An arginine side chain, long, flexible and positively charged, is the signature of this site on the PTS EIIA type-2 domain-containing protein from Comamonadaceae. Several occur there, along with leucines and aromatic residues. The starting design was a 65-residue minibinder that faced the site with two helices. All structures here were modelled, and every stated effect on binding rests on a computed interface score rather than an experiment.

Target sequence: MRRFFYGVFTSGALKCSLSSGCDVFALDTLFLLDYTLDLRLDLSLRTWDELLDAVDACILDERRLGRGEVADRLRTRHRRQSPALGGGVALMNVEIRHLRRSRLLYLRTRAPVPMGSLQEAADIFVQLAAYPVSLRDRSLLEYLRNQLPQRPFLQELRACTSSATVQAMIERRLAPLGSGWLEPH

Starting binder sequence: MKMTRREYIRKMKEIYRKIDETYDKLEAADANGGSGAEIERYDQQLIQLAKEKNRLIEEYDKSQQ

Here is the predicted structure of the unmutated complex.
């Protein structure tokens, strides 16, 4: 297991101090057990189709998936509804039958990519949920829909310029989700 | 009695160990020209393990209410 957190490694459950530290035990649960987090920064993508090809390229290690399968599923999923959330951020999601583990991808492009309906994004999140979809998959998606368009979240994300700092920021923001996702209302 | 976080993590690790093992067997069978029936059997095992994982997630989340 590989992890790096502001000069502190996060193999397993290792606490770290904030303002810059975090409770890495929760992060280890989510991204060790349930999800793979993949980051691609500084992408030179100009079109929707190029973006989908980049998503496919992130999952080339999944031998049971057909070439272009995820791109085709996302194209169909979002043909009728733009994935744009406003503020230059997008969230795509799809369930994939032969995926070993669910994945969260973050792609940051050098220039905004058109998303349809006169919207565009340069910060793109993709949730690939392994079949059958779990409550954790649904909770993560709803959390991201809520948080990604929020100004404080986007400001913090965009201030991160390296893969290490982006990863640490995302894992820290998602840590509460790893401890328990359902509360009665 | 609530399921503890440590107990939940231990159970989830065991389920994912079985998932990883079954995936490795499926890849080996596929690489060695295994029958469609053998490959389908492993695929069904993976589906059942994923359902078990989902049930554990639901059990843990409900126990934390």

## Trial 1: position 47

Mutating isoleucine 47 to threonine, in the binder's second helix, was predicted to diminish binding. The isoleucine had only grazed the target's Arg97 and Tyr131, and the smaller, more polar threonine made no lasting contact. Even marginal hydrophobic cover seemed to be worth keeping.

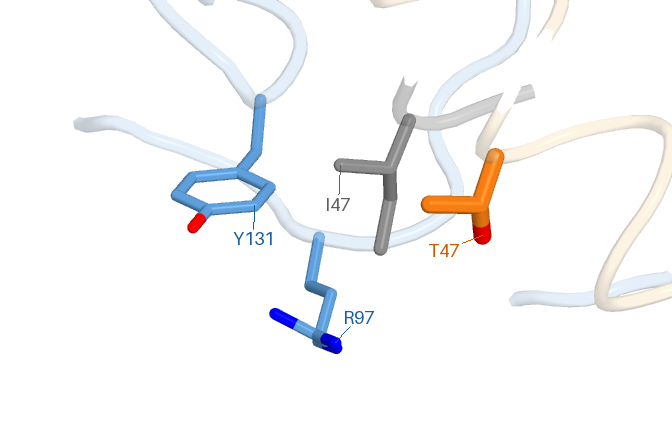
Isoleucine 47 to threonine near Arg97 and Tyr131, with the old side chain gray, the new one orange and target residues blue. Each close-up shows one of several predicted models, with close polar atoms joined by dashes; only those that persist from model to model count as bonds in the text.

## Trial 2: position 53

Changing lysine 53 to leucine, also in the second helix, gave a design far inferior by the score. The variant could not be placed confidently on the target. Because the lysine had no steady partner there, its contacts did not explain the loss.

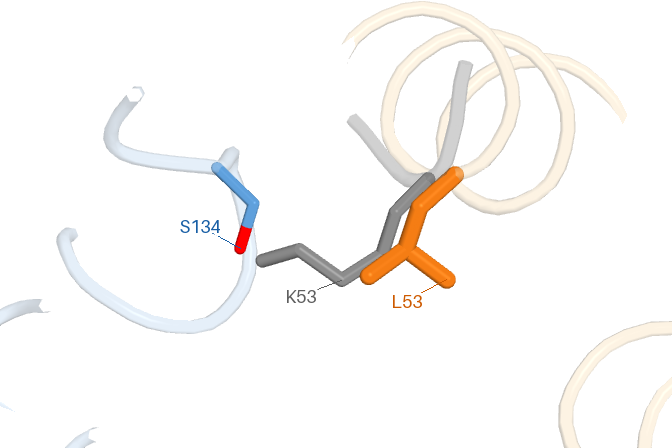
Lysine 53 to leucine, with the target's Ser134.

## Trial 3: position 20

The mutation of aspartate 20 to alanine, in the first helix, was predicted to diminish binding sharply. The aspartate had formed a salt bridge with the target's Arg100, which a methyl group cannot do, and the modelled complex became uncertain. This charge pair probably helped anchor the helix.

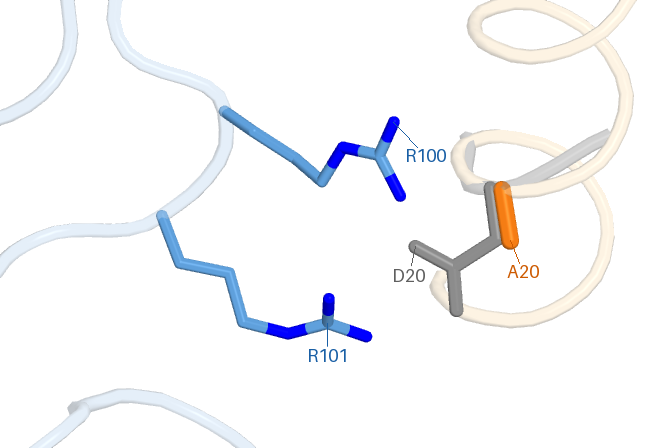
Aspartate 20 to alanine beside the target's Arg100 and Arg101, with the variant overlaid on the earlier pose.

## Trial 4: positions 5 and 26

Arginine 5 to tyrosine and leucine 26 to tyrosine, both in the first helix, were together far inferior by the score. Arg5 had rested against the target's Phe25 and Leu26 against its Arg64, but no reliable binding mode emerged for the variant. Either rigid ring may have fitted poorly where a more adaptable chain had been.

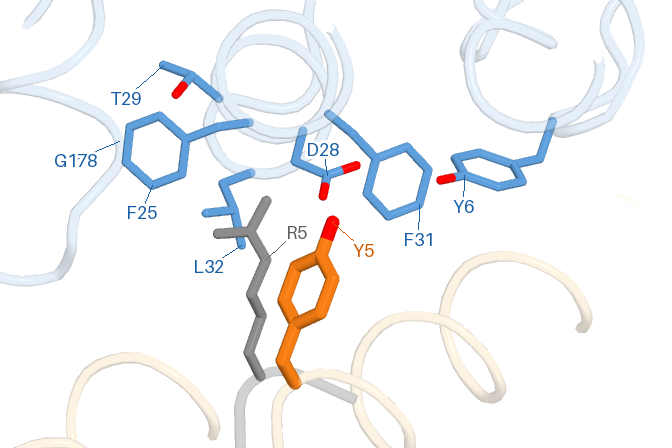
Arginine 5 to tyrosine, with target residues including Phe25, Phe31 and Leu32.

## Trial 5: positions 26 and 43

Pairing leucine 26 to tyrosine with aspartate 43 to threonine was predicted to diminish binding. Leu26 had lain against the target's Arg64, while Asp43, in the second helix, had formed salt bridges with Arg64 and Arg97. The variant's placement was uncertain. Losing an acid between arginines was a plausible cause, though the tyrosine could also have contributed. The starting design remained the current lead.

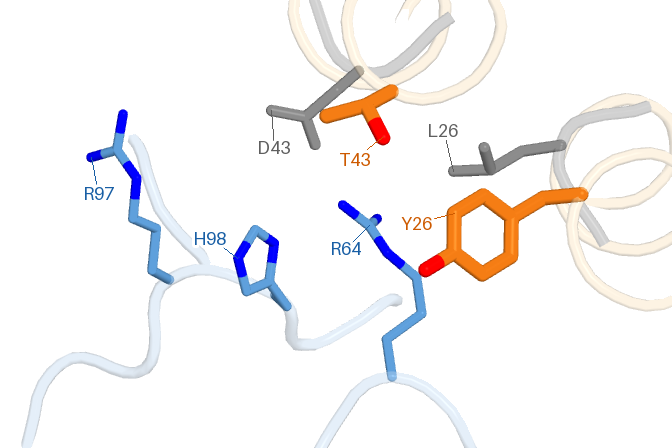
Aspartate 43 to threonine and leucine 26 to tyrosine, with the target's Arg64, Arg97 and His98.

## Trial 6: positions 16 and 30

Tyrosine 16 to leucine and aspartate 30 to glutamate, in the first helix, yielded a design superior by the score. The leucine kept the tyrosine's packing against the target's Asp34 and Arg101. Whereas Asp30 had lacked a steady partner, Glu30 lay along the target's Arg64 and formed a salt bridge with it, presumably because its extra methylene supplied the reach. The binder's Met12 also gained contact with the target's Leu33. Neither mutation could be credited alone, and both were carried into the new current lead.

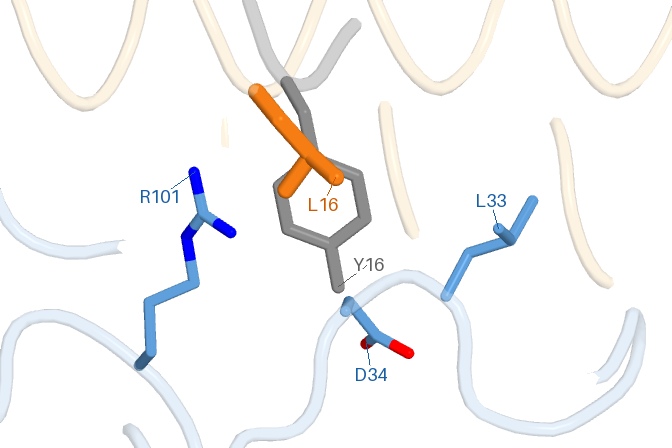
Tyrosine 16 to leucine, with the target's Leu33, Asp34 and Arg101.

## Trial 7: positions 8 and 27

With tyrosine 8 to alanine and glutamate 27 to aspartate, both in the first helix, predicted binding fell steeply. Tyr8 had packed against the target's Leu30 and Leu33 and hydrogen-bonded to Arg136, whereas alanine merely brushed Leu30. Asp27 retained the salt bridge to the target's Arg100 and added one to Arg64, but gave up packing against Arg63.

Elsewhere, the binder's Leu16 lost contact with Asp34, its Tyr23 lost a hydrogen bond to the His98 backbone, and its Asp43 parted from Arg64. Removal of the ring was a likely cause, although the shortened acid may have shared the blame.

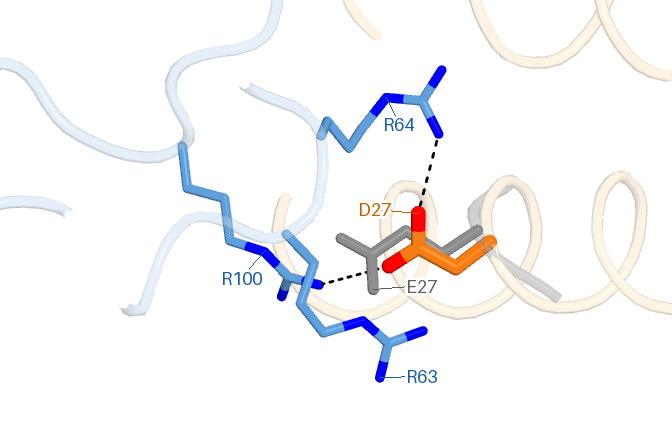
Glutamate 27 to aspartate among the target's Arg63, Arg64 and Arg100, with the old binder overlaid on the new pose.

## Trial 8: positions 27 and 60

The combination of glutamate 27 to methionine and tyrosine 60 to phenylalanine proved far inferior by the score. Glu27 had touched the target's Arg63 and paired with Arg100, and Tyr60, in the second helix, had packed against the target's Leu30. No dependable pose was found. Neutralizing an acid among arginines seemed more disruptive than removing a hydroxyl, but the effects were not separated.

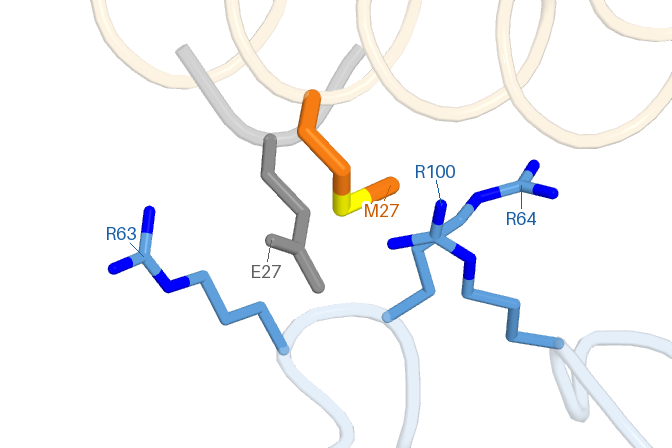
Glutamate 27 to methionine, with the target's Arg63, Arg64 and Arg100.

## Trial 9: positions 8 and 16

Tyrosine 8 to glutamate, combined with the reversion of leucine 16 to tyrosine, was predicted to diminish binding greatly. Tyr8 had engaged the target's Leu30, Leu33 and Arg136, and Leu16 its Asp34 and Arg101; the variant's position was unresolved. Like alanine, glutamate offered no ring to cover the target's leucines, which may have mattered, although the reversion confounded this reading.

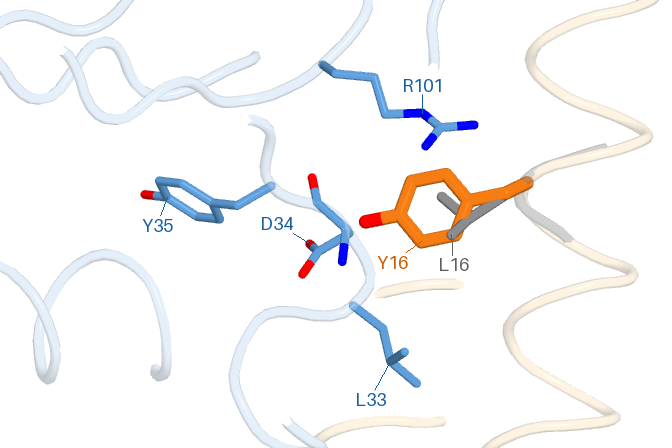
Leucine 16 to tyrosine near the target's Leu33, Asp34, Tyr35 and Arg101, with the variant overlaid on the earlier pose.

## Trial 10: position 16

On its own, leucine 16 to phenylalanine was far inferior by the score. The ring still touched the target's Asp34 but no longer Arg101, and the binder shifted. Its Tyr60 gained contact with the target's Leu182, while its Met12 lost Leu33 and its Lys53 lost Asp34. Together with the tyrosine variants, this suggested that a compact aliphatic chain suited the position better than a ring.

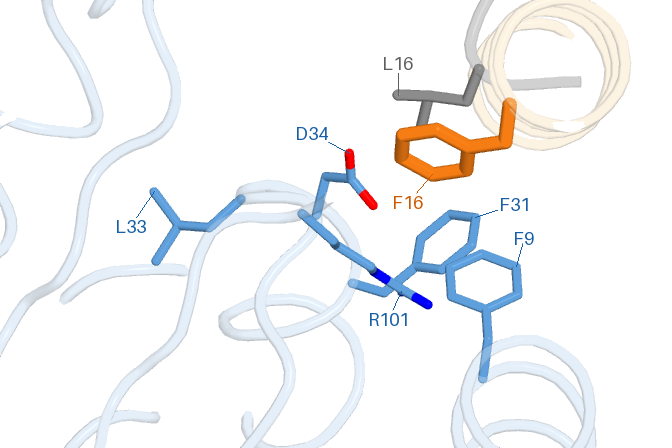
Leucine 16 to phenylalanine, with target residues including Leu33, Asp34 and Arg101.

## Trial 11: position 57

Isoleucine 57 to asparagine, in the second helix, was predicted to boost binding. Isoleucine had simply rested against the target's Arg136. Asparagine preserved that contact and added a hydrogen bond, its amide apparently being a better match for the guanidinium group. The binder's Met12 also picked up contact with the target's Asp34, and its Ile47 with Tyr131. This variant became the current lead.

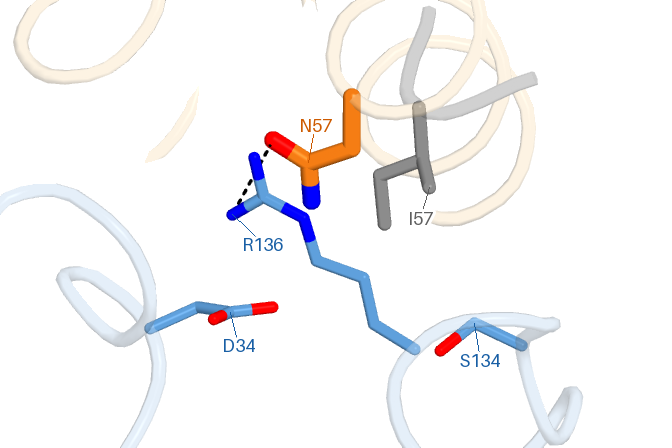
Isoleucine 57 to asparagine, with the target's Asp34, Ser134 and Arg136.

## Trial 12: position 9

Trimming isoleucine 9 to alanine, in the first helix, left the design far inferior by the score. Packing against the target's Leu30 vanished and the binder moved. Its Met12 lost contact with the target's Leu33 and Asp34, and its Leu16 with Arg101. New contacts, from the binder's Arg5 to Leu182 and between the backbones of its Gln64 and the target's His185, did not compensate. The isoleucine's bulk probably helped seat the helix.

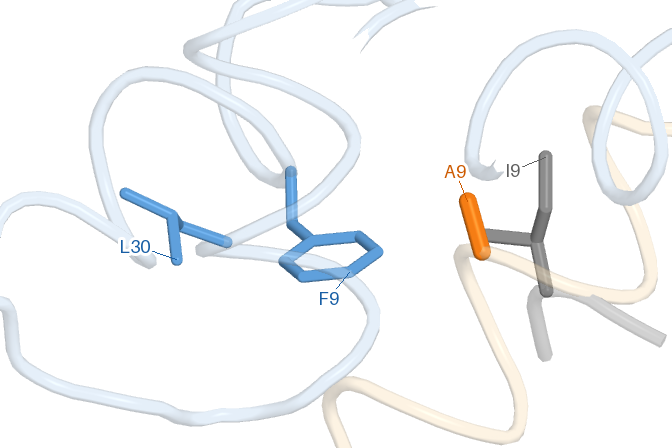
Isoleucine 9 to alanine, with the target's Phe9 and Leu30.

## Trial 13: positions 30 and 60

A large drop in predicted binding followed glutamate 30 to arginine and tyrosine 60 to arginine. The binder adopted a different pose, and position 30 lost its packing and salt bridge with the target's Arg64. Tyr60 had scarcely reached the target's Arg136; Arg60 hydrogen-bonded to the Leu32 backbone and touched Leu182, but put a positive charge close to Arg136. Repulsion at either position could have accounted for the result.

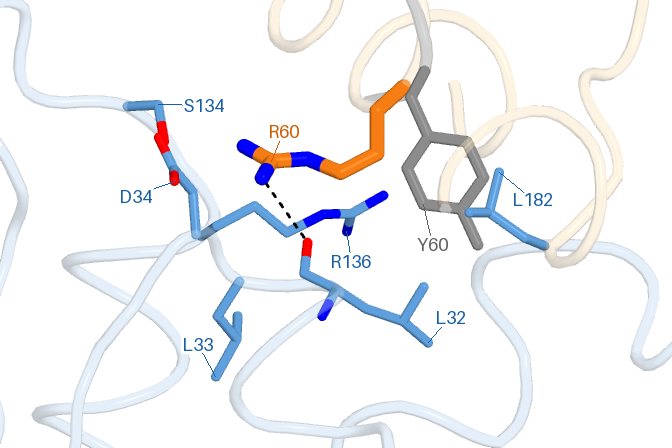
Tyrosine 60 to arginine, with target residues including Leu32, Arg136 and Leu182 and the old binder overlaid on the new pose.

## Trial 14: positions 12 and 15

Methionine 12 to tyrosine and isoleucine 15 to valine, in the first helix, were jointly superior by the score. Met12 had packed against the target's Leu33 and Asp34. Tyr12 instead packed against Phe31 and Leu32 and hydrogen-bonded to the backbone at Phe31, Leu32 and Asp34, offering both a nonpolar face and a hydroxyl. Position 15 had no steady target contact before or after.

The binder shifted, bringing its Ile9 onto the target's Leu27 and its Lys13 onto Phe31. Its Leu16 lost packing against Arg101, its Tyr23 against Arg64 and its Lys53 against Asp34. The tyrosine was the likelier source of the gain, though it was never tested alone. Both mutations entered the current lead.

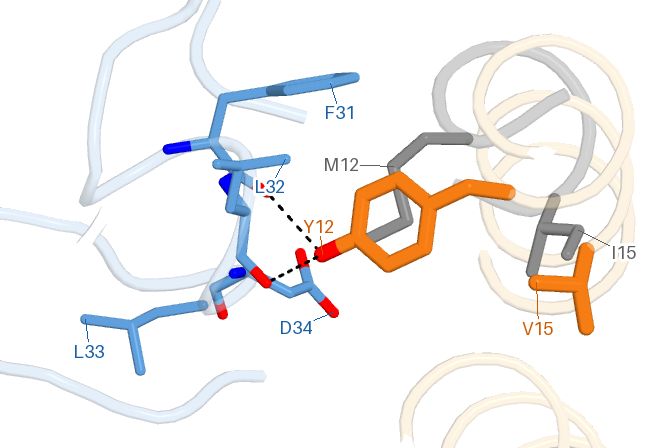
Methionine 12 to tyrosine and isoleucine 15 to valine, with the target's Phe31, Leu32, Leu33 and Asp34.

## Trial 15: positions 30 and 54

Glutamate 30 to lysine with asparagine 54 to glutamate was predicted to diminish binding severely. Glu30 had paired with the target's Arg64, and Asn54, in the second helix, had rested against Ser134. The variant could not be positioned with confidence. As with arginine, a positive charge at position 30 may have been repelled by Arg64, though the larger, charged residue at 54 could also have interfered.

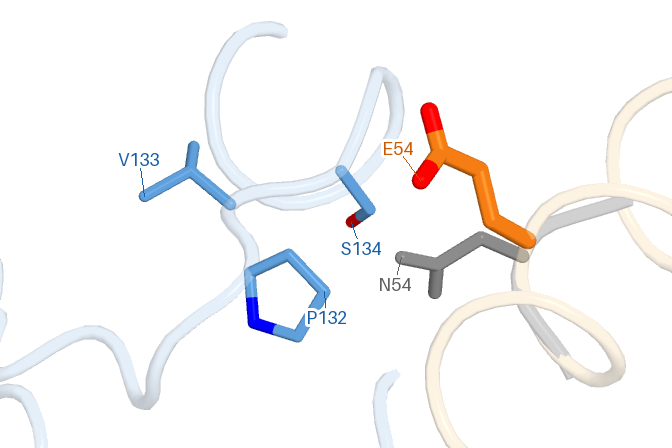
Asparagine 54 to glutamate near the target's Pro132, Val133 and Ser134, with the variant overlaid on the earlier pose.

## What the target wanted

The best design, from trial 14, carried Tyr12, Val15, Leu16, Glu30 and Asn57. It was far superior to the start by the score, with a confidently predicted interface.

Final binder sequence: MKMTRREYIRKYKEVLRKIDETYDKLEAAEANGGSGAEIERYDQQLIQLAKEKNRLNEEYDKSQQ

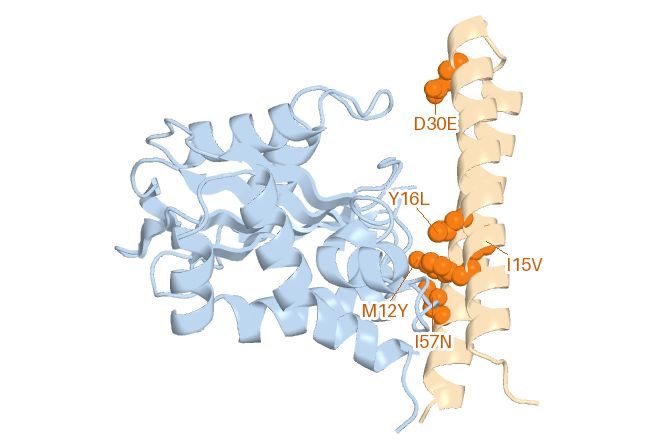
The final complex, with the target pale blue, the binder pale orange and side chains that differ from the start as orange spheres.

The predictions favored acids facing the target's arginines: binder Asp20, Asp24 and Glu27 at Arg100, Glu30 and Asp43 at Arg64, and Asp61 at Arg136. That last arginine also suited the hydrogen-bonding groups of the binder's Asn57 and Tyr8.

Around the target's Leu27 to Asp34, they favored hydrophobic bulk at binder position 9, a tyrosine able to reach the backbone at 12, and leucine at 16. Along the second helix, they favored keeping Ile47 against the target's Tyr131 and Lys53, which finally paired with Asp34.

The changes to avoid were neutralizing Asp20, shrinking Ile9 or Ile47, and placing phenylalanine at 16 or leucine at 53. Less certainly, since these came only in pairs, the predictions disfavored removing the ring at 8 or the acid at 27 or 43, tyrosine at 26, and positive charge at 30 or 60.